A minibinder against a Metabacillus indicus nucleotidyltransferase domain

The starting design was a 77-residue helical minibinder, aimed at a polymerase beta nucleotidyltransferase domain-containing protein from Metabacillus indicus. All structures and binding effects here were computed, and none was tested by experiment.

Target sequence: MVEHFWITCLQKEIKKNNKLLFLIENEQMRIFLFGSAKNNKSPNDLDLLLTYNNEVISLEEISKIKKELKTYFYSLDLGITIDLLFLSYIEERQISFVRKECALKIY

Starting binder sequence: DIKELIFERILEIVDFFARDHPDFRREAERLFEDFRDGEIDPEEFEERFNSLEERYPNSRVFYAIRLLRRLISLLKR

Predicted structure:
């Protein structure tokens, strides 16, 4: 399965980022893989969805977190482009993005 | 400033979900800028936004439209 390789790589990089790991373990963020990488051994990019609890993380706080996480993921030398999408829990629920895109929770 | 953060979020949504629809991107950005700058009132904004929605029925633009309606509501507060 194609997702085993990239999911394993992404899990390792998530574990190296203490702030991201803290947010995930405390249920303030979730991270998913969507797009072509789910079905393709040689995808052009990795599409990651990060959802966040907008009742705990304010609009101002998430703006800062987005900047930090974009810097982190875009600086990784994985040999593939990472494309990040952020949705609050409310935003994701409103459009049913995870269900409609068949997104895979990767942590 | 909360309104600036909401406007930034609006542009972020348009940029991501409408990347394959440059016509929608340009029209939406212009519409929101005109509203932010006071060039159109809320009634004219709604007419133009509904028109934009009707012209793009079957794409990832639907995600953008759904999310933008919520953000528009927050701007009106």
């Amino acid at each position: 399965m194609v997702e085993h390789f990239w999911i394993t790589c992404l899990q390792k990089e998530i574990k190296k980022n203490n702030k991201l790991l803290f947010l995930i373990e405390n249920e303030q963020m979730r991270i998913f893989l969507f797009g072509s990488a789910k079905n393709n051994k040689s995808p052009n990019d990795l599409d990651l969805l990060l959802t966040y609890n907008n009742e705990v993380i304010s609009l101002e706080e998430i703006s800062k977190i987005k900047k930090e996480l974009k810097t982190y993921f875009y600086s990784l030398d994985l040999g593939i482009t990472i494309d990040l999408l952020f949705l609050s829990y409310i935003e994701e629920r409103q459009i049913s993005f995870v269900r409609k895109e068949c997104a895979l929770k990767i942590y | 400033d909360i309104k600036e953060l909401i406007f930034e979020r609006i542009l972020e949504i348009v940029d991501f979900f409408a990347r394959d629809h440059p016509d929608f991107r340009r029209e939406a950005e212009r519409l929101f800028e005109d509203f932010r700058d006071g060039e159109i009132d809320p009634e004219e904004f709604e007419e133009r936004f509904n028109s934009l929605e009707e012209r793009y029925p079957n794409s990832r633009v639907f995600y953008a439209i759904r999310l933008l309606r919520r953000l528009i509501s927050l701007l009106k507060r």

The binder met the target through helices 1 and 4. On helix 1, L5 rested against target L59, F16 against target L85, and F17 against target L85 and F97. E12 formed salt bridges with target K66 and K70, and R19 with target D83. R9 paired with target E91 and hydrogen-bonded to the backbone of target F86, while lying near the positive target K66.

On helix 4, R60 paired with target E101, and Y63 lay against target I95, F97 and E101, hydrogen-bonding to the last. R66, L67 and R70 covered target I90, E91, Q94 and I95. Each step mutated the reference, meaning the best design so far, and was compared with it. Mutations always refer to the binder.

Step 1. Here E8H and R19F, both in helix 1, lowered predicted binding sharply. E8 had made no lasting target contact, whereas R19 had paired with target D83. The mutant could not be placed reliably on the target. Phenylalanine cannot form a salt bridge, which may explain the loss, though a contribution from E8H could not be excluded.

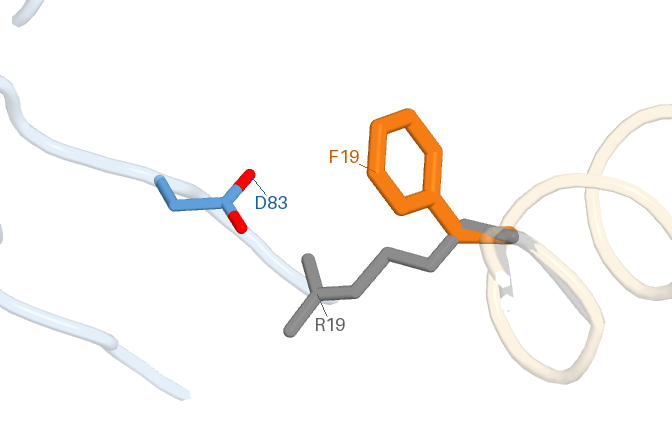
R19F near target D83, with the variant overlaid on the earlier pose, the old side chain gray, the new one orange and target residues blue. The close-ups each come from a single predicted structure, whose polar contacts are dashed; the description keeps to bonds found in a majority of the models.

Step 2. The L5K, E12K, R66Y and R70L mutant was expected to bind far less avidly than the reference. Its position on the target was uncertain. E12K put a positive charge where glutamate had paired with target K66 and K70, and L5K put another beside the hydrophobic target L59. The helix 4 mutations replaced the arginines that had met target I90, Q94 and I95. Charge repulsion was a plausible cause, but only one of several.

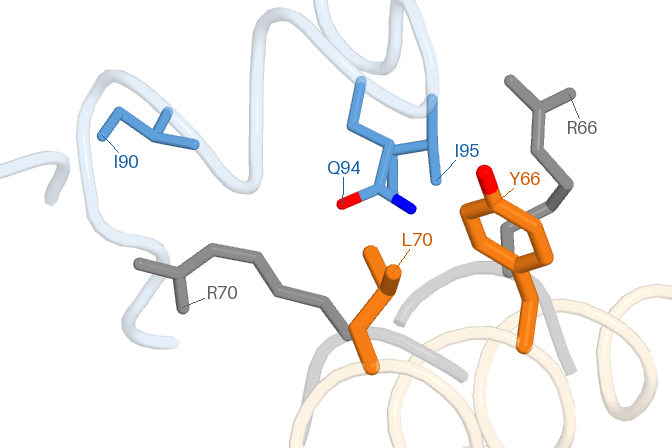
R66Y and R70L near target I90, Q94 and I95, with the variant overlaid on the earlier pose.

Step 3. When L5P and F17Y were applied, predicted binding weakened greatly. No dependable pose emerged. Proline lacks the backbone hydrogen that a helix uses for bonding, so it may have disturbed helix 1 where L5 had met target L59. Tyrosine added a polar hydroxyl to the ring that had sat against target L85 and F97, a potentially costly place to bury one.

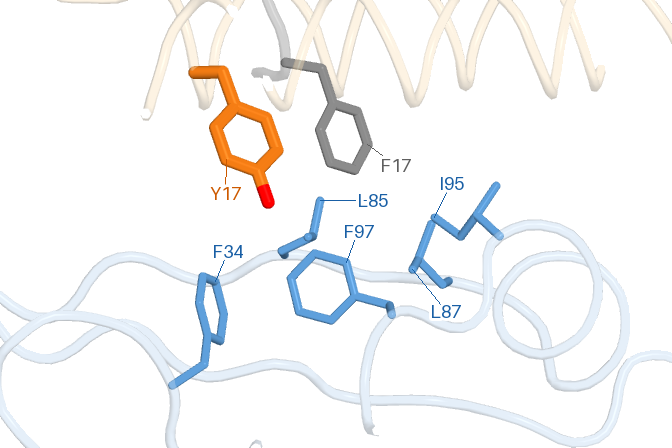
F17Y with target F34, L85, L87, I95 and F97.

Step 4. Once R9N, E43D, S59R and R70Y were introduced, the modelled interaction strengthened, and this mutant became the reference. N9 gave up arginine's salt bridge and backbone bond but hydrogen-bonded to target E91, without holding a positive charge near target K66. Y70 spread across target I90, E91 and Q94, where arginine had covered only I90. R59 newly grazed target K100 and E101, while position 43 remained out of contact. Elsewhere, binder L67 gained target L87, and binder R66 lost a hydrogen bond to target Q94. Less repulsion and broader packing could both have helped.

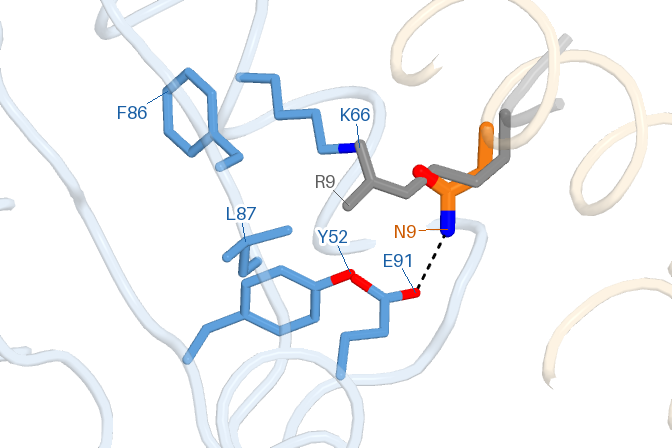
R9N with target Y52, K66, F86, L87 and E91.

Step 5. The F16V and L67M substitutions greatly reduced predicted affinity. F16 had by now been lying against target F34 and L85, and L67 against target L87, E91 and I95. The mutant had no trustworthy pose. Valine is much smaller than phenylalanine and methionine more flexible than leucine, so fit may have suffered even though both positions stayed hydrophobic.

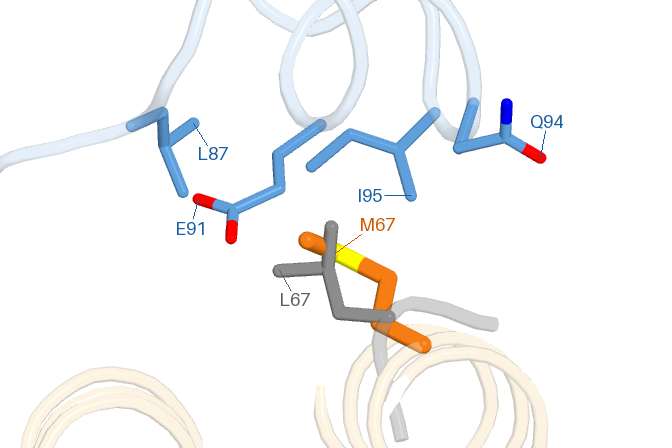
L67M near target L87, E91, Q94 and I95, with the variant overlaid on the earlier pose.

Step 6. I'd call F17V with R66N a loser for predicted binding. V17 no longer held the ring's contacts with target L85 and F97. N66 only brushed target Q94 and I95, whereas arginine had bonded to the Q94 backbone and lain along I95. Both replacements were probably too short. Binder I13 and Y63 picked up target L87 and K100, respectively, but the R19 salt bridge and some packing by binder L67 and Y70 disappeared.

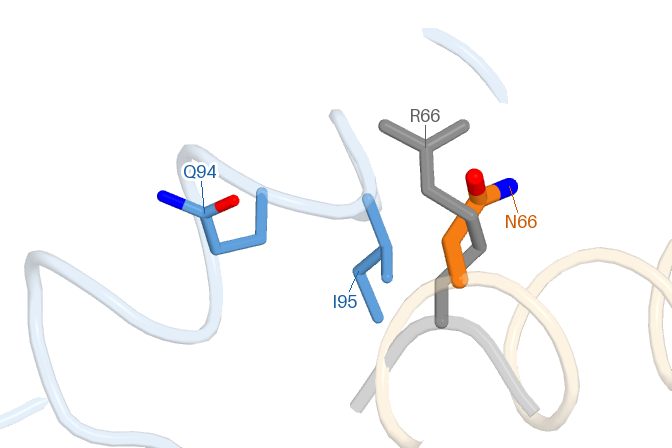
R66N with target Q94 and I95.

Step 7. Here S51E and R60Y raised predicted binding, and both were carried into the new reference. Position 51, in helix 3, made no steady target contact before or after. R60 had already lost its original salt bridge, and the tyrosine replacing it lightly touched target F34 and E101. An aromatic ring may suit that edge of the site, but such faint contacts did not fully explain the gain.

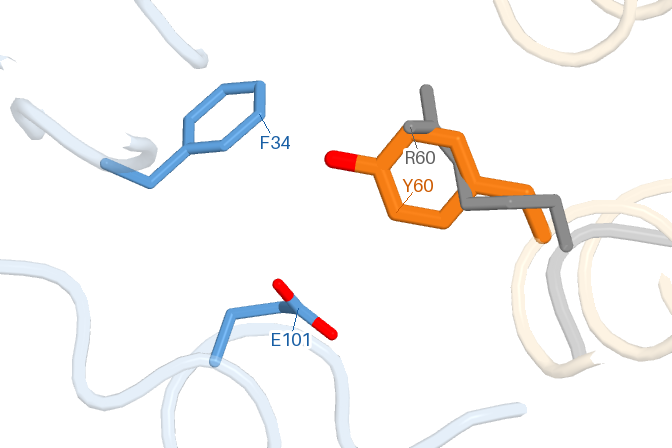
R60Y with target F34 and E101.

Step 8. The R19P and R66N mutant was expected to bind less avidly than the reference. R19, by now paired with target D47, gave way to a proline with no stable contact, and N66 scarcely reached target I95, which arginine had covered. The binder shifted: N9 gained a hydrogen bond to target Y52 and packing against target E91, while L5 lost target E60 and Y70 lost target E91. The missing charge and shorter reach were both plausible causes.

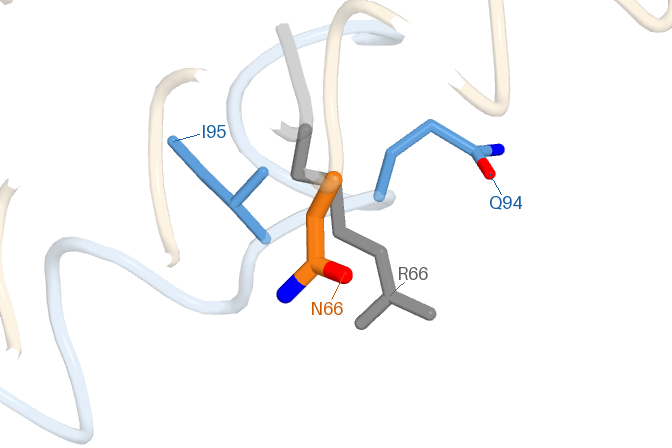
R66N beside target Q94 and I95.

Step 9. When R19Y and R59Y were applied, predicted binding weakened substantially. In the reference, R19 had formed a salt bridge with target D47, and R59 had settled into one with target E101. Y19 held no contact, and Y59 only skimmed target E101. Neutral rings apparently could not stand in for positive charges facing these acids.

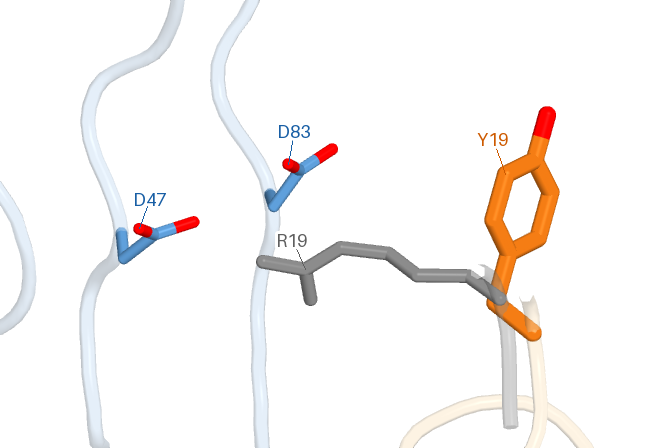
R19Y with target D47 and D83.

Step 10. Once I6Y, E12Y, R59N and L67F were introduced, the modelled interaction weakened severely. No convincing complex was obtained. The mutations removed the charges that had linked E12 to target K66 and K70, and R59 to target E101. They also added bulk at I6, which had just touched target L59, and at L67, against target E91 and I95. Lost charge pairing, crowding or both could have been responsible.

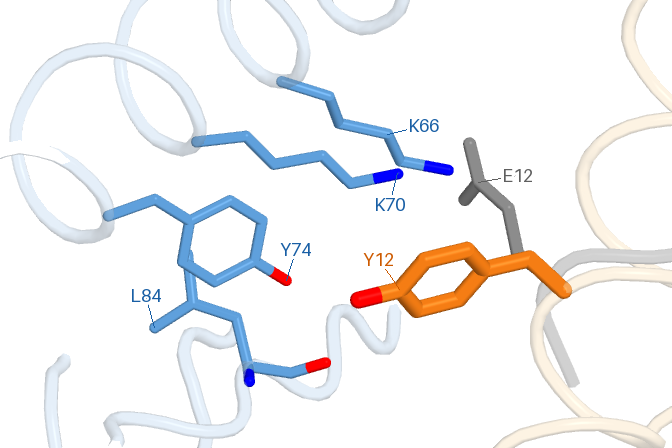
E12Y near target K66, K70, Y74 and L84, with the variant overlaid on the earlier pose.

Step 11. The L5Q, F17Y, R59V and Y70N substitutions cut predicted affinity heavily. The binder's placement was again unresolved. Three packing residues became more polar: L5 against target L59 and E60, F17 against target L85 and F97, and Y70 against target I90, E91 and Q94. Valine also removed the charge facing target E101. F17Y had now appeared in two large losses, though never alone.

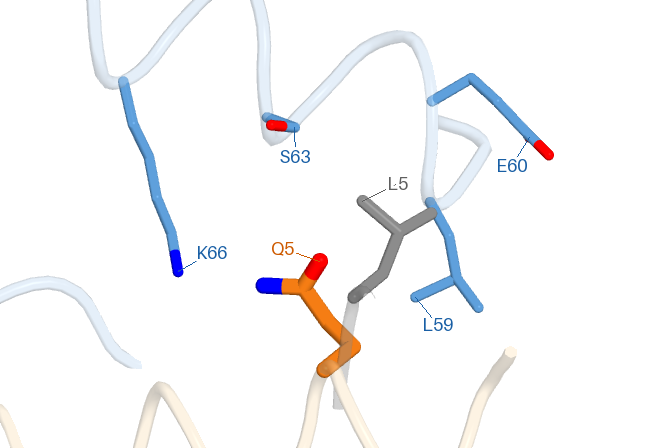
L5Q with target L59, E60, S63 and K66.

Step 12. I'd call Y63H with L71N a loser in the binding predictions. H63 still lay against target I95 and F97, but lacked tyrosine's packing and hydrogen bond with target E101. N71 gained a hydrogen bond to target E91, which leucine had hardly reached. The new bond apparently did not make up for what was given up, suggesting that tyrosine's length and hydroxyl mattered.

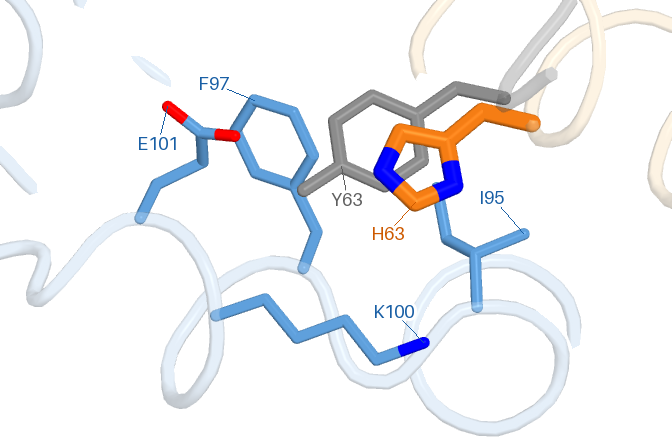
Y63H with target I95, F97, K100 and E101.

Step 13. Here F16L, R19I, Y63F and L71P lowered predicted binding steeply. The mutant found no reliable seat on the target. It lacked the ring that had met target F34, L84 and L85, the charge that had paired with target D47, and the hydroxyl that had bonded to target E101. Proline at 71, a position at the fringe of target E91, may also have bent helix 4. No single cause could be separated out.

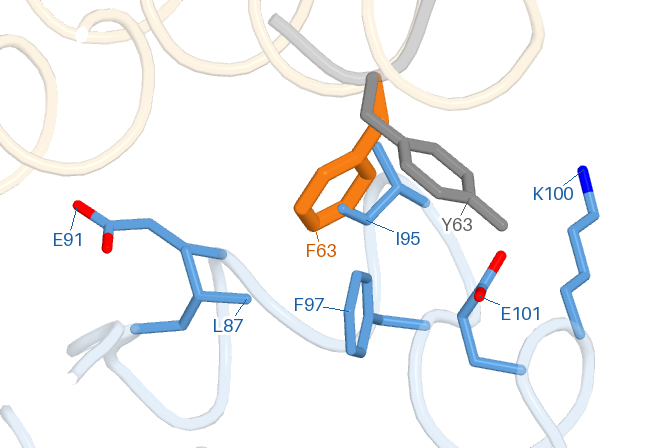
Y63F near target L87, E91, I95, F97, K100 and E101, with the variant overlaid on the earlier pose.

Step 14. The F17N and Y60L mutant was expected to bind much less avidly than the reference. The small, polar N17 lost hold of target L85 and F97. L60 settled against target F97, replacing tyrosine's light contacts with target F34 and E101. The binder moved, bringing L5 and N9 to target Y52 and N9 against target E91, but separating L5 from target E60, R19 from target D47 and Y70 from target E91. Leucine at 60 seemingly could not compensate for the missing ring at 17.

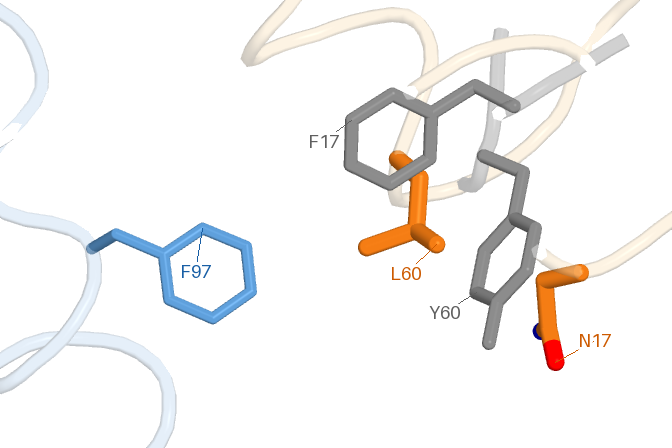
F17N and Y60L near target F97, with the old binder overlaid on the new pose.

Step 15. When R19K and R69E were applied, predicted binding strengthened, and the mutant became the reference. K19 formed a salt bridge with target D83 in place of arginine's bridge with target D47. Unlike the earlier replacements at 19, lysine kept the positive charge, which probably suited this acidic patch. Position 69, in helix 4, had no steady target contact in either form, although its charge reversal could have acted indirectly.

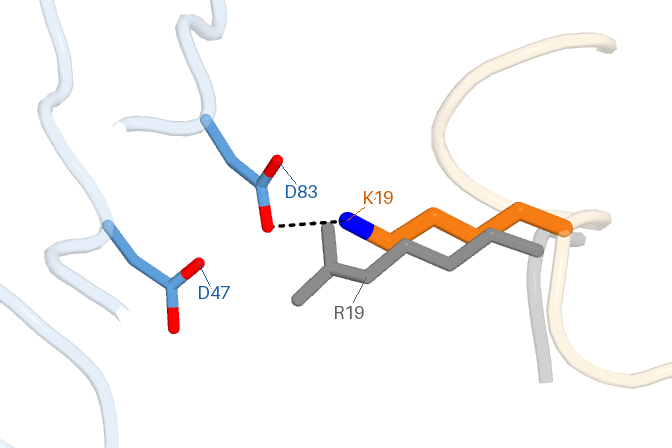
R19K with target D47 and D83.

Step 16. Once R59E and L67I were introduced, the modelled interaction weakened greatly. E59 placed a negative charge near target E101, where arginine had packed and formed a salt bridge. I67 kept target E91 and I95 but lost target L87, while binder N9 gained a hydrogen bond to target K66. Turning attraction into repulsion was a likely cause, and isoleucine's different branching may have added to it.

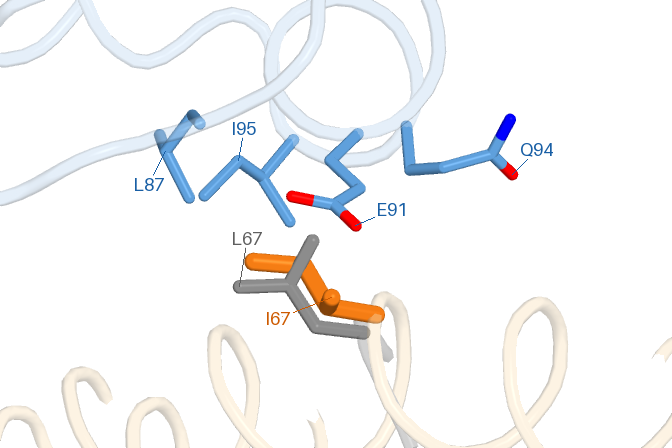
L67I with target L87, E91, Q94 and I95.

Step 17. The A18G and E47R substitutions reduced predicted affinity. Neither position held a target contact before or after. Even so, neighboring binder F17 lost target L85 and F97, and binder L5 exchanged target E60 for Y52, while N9 gained hydrogen bonds to target Y52 and K66. Glycine favors helices less than alanine does and may have loosened helix 1 beside F17, though an effect of E47R in helix 3 remained possible.

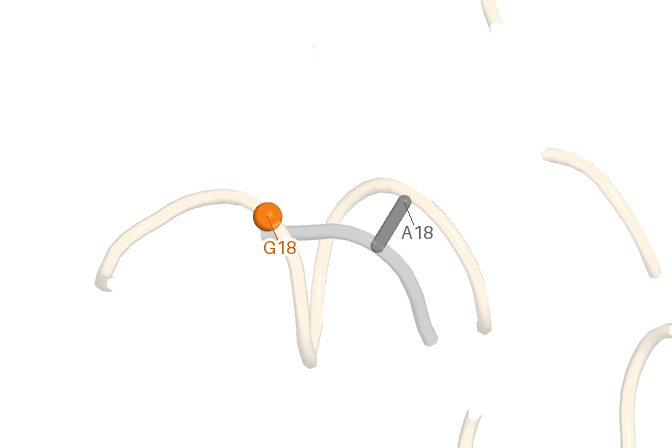
A18G, with no target residue close enough to be drawn.

The best design was the reference from step 15, carrying R9N, R19K, E43D, S51E, S59R, R60Y, R69E and R70Y. It had a confidently modelled interface and was predicted to bind far better than the starting design.

Final binder sequence: DIKELIFENILEIVDFFAKDHPDFRREAERLFEDFRDGEIDPDEFEERFNELEERYPNRYVFYAIRLLEYLISLLKR

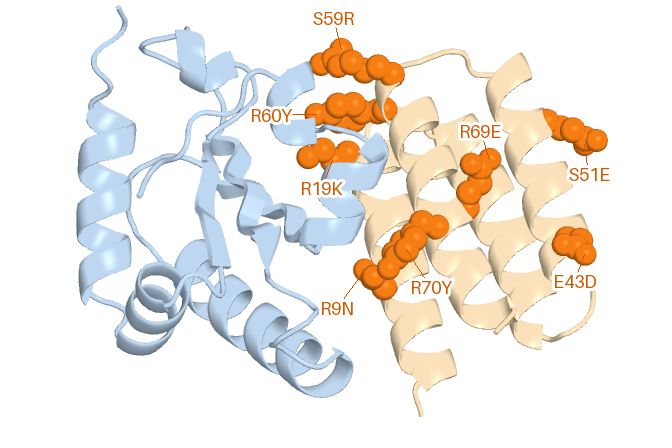
The whole final complex, with the target pale blue, the binder pale orange and side chains that differ from the start as orange spheres.

Because mutations always came in groups, the preferences at individual positions are inferences. On helix 1, the predictions favored phenylalanine at binder positions 16 and 17, covering target F34, L84, L85 and F97, and leucine at 5 against target L59. On helix 4, they favored tyrosine at 63 to cover target I95 and F97 and bond to target E101, a long arginine at 66 along target I95, leucine at 67 reaching target L87, and tyrosine at 70 across target I90, E91 and Q94.

Around this packing, the predictions favored matched charges: binder E12 facing target K66, a positive residue at 19 facing target D83 or D47, and binder R59 facing target E101. Neutral asparagine at 9 suited the spot between target K66 and E91. They disfavored removing or reversing the matched charges, shrinking the central rings, making the hydrophobic contacts more polar, and putting proline or glycine into the binding helices.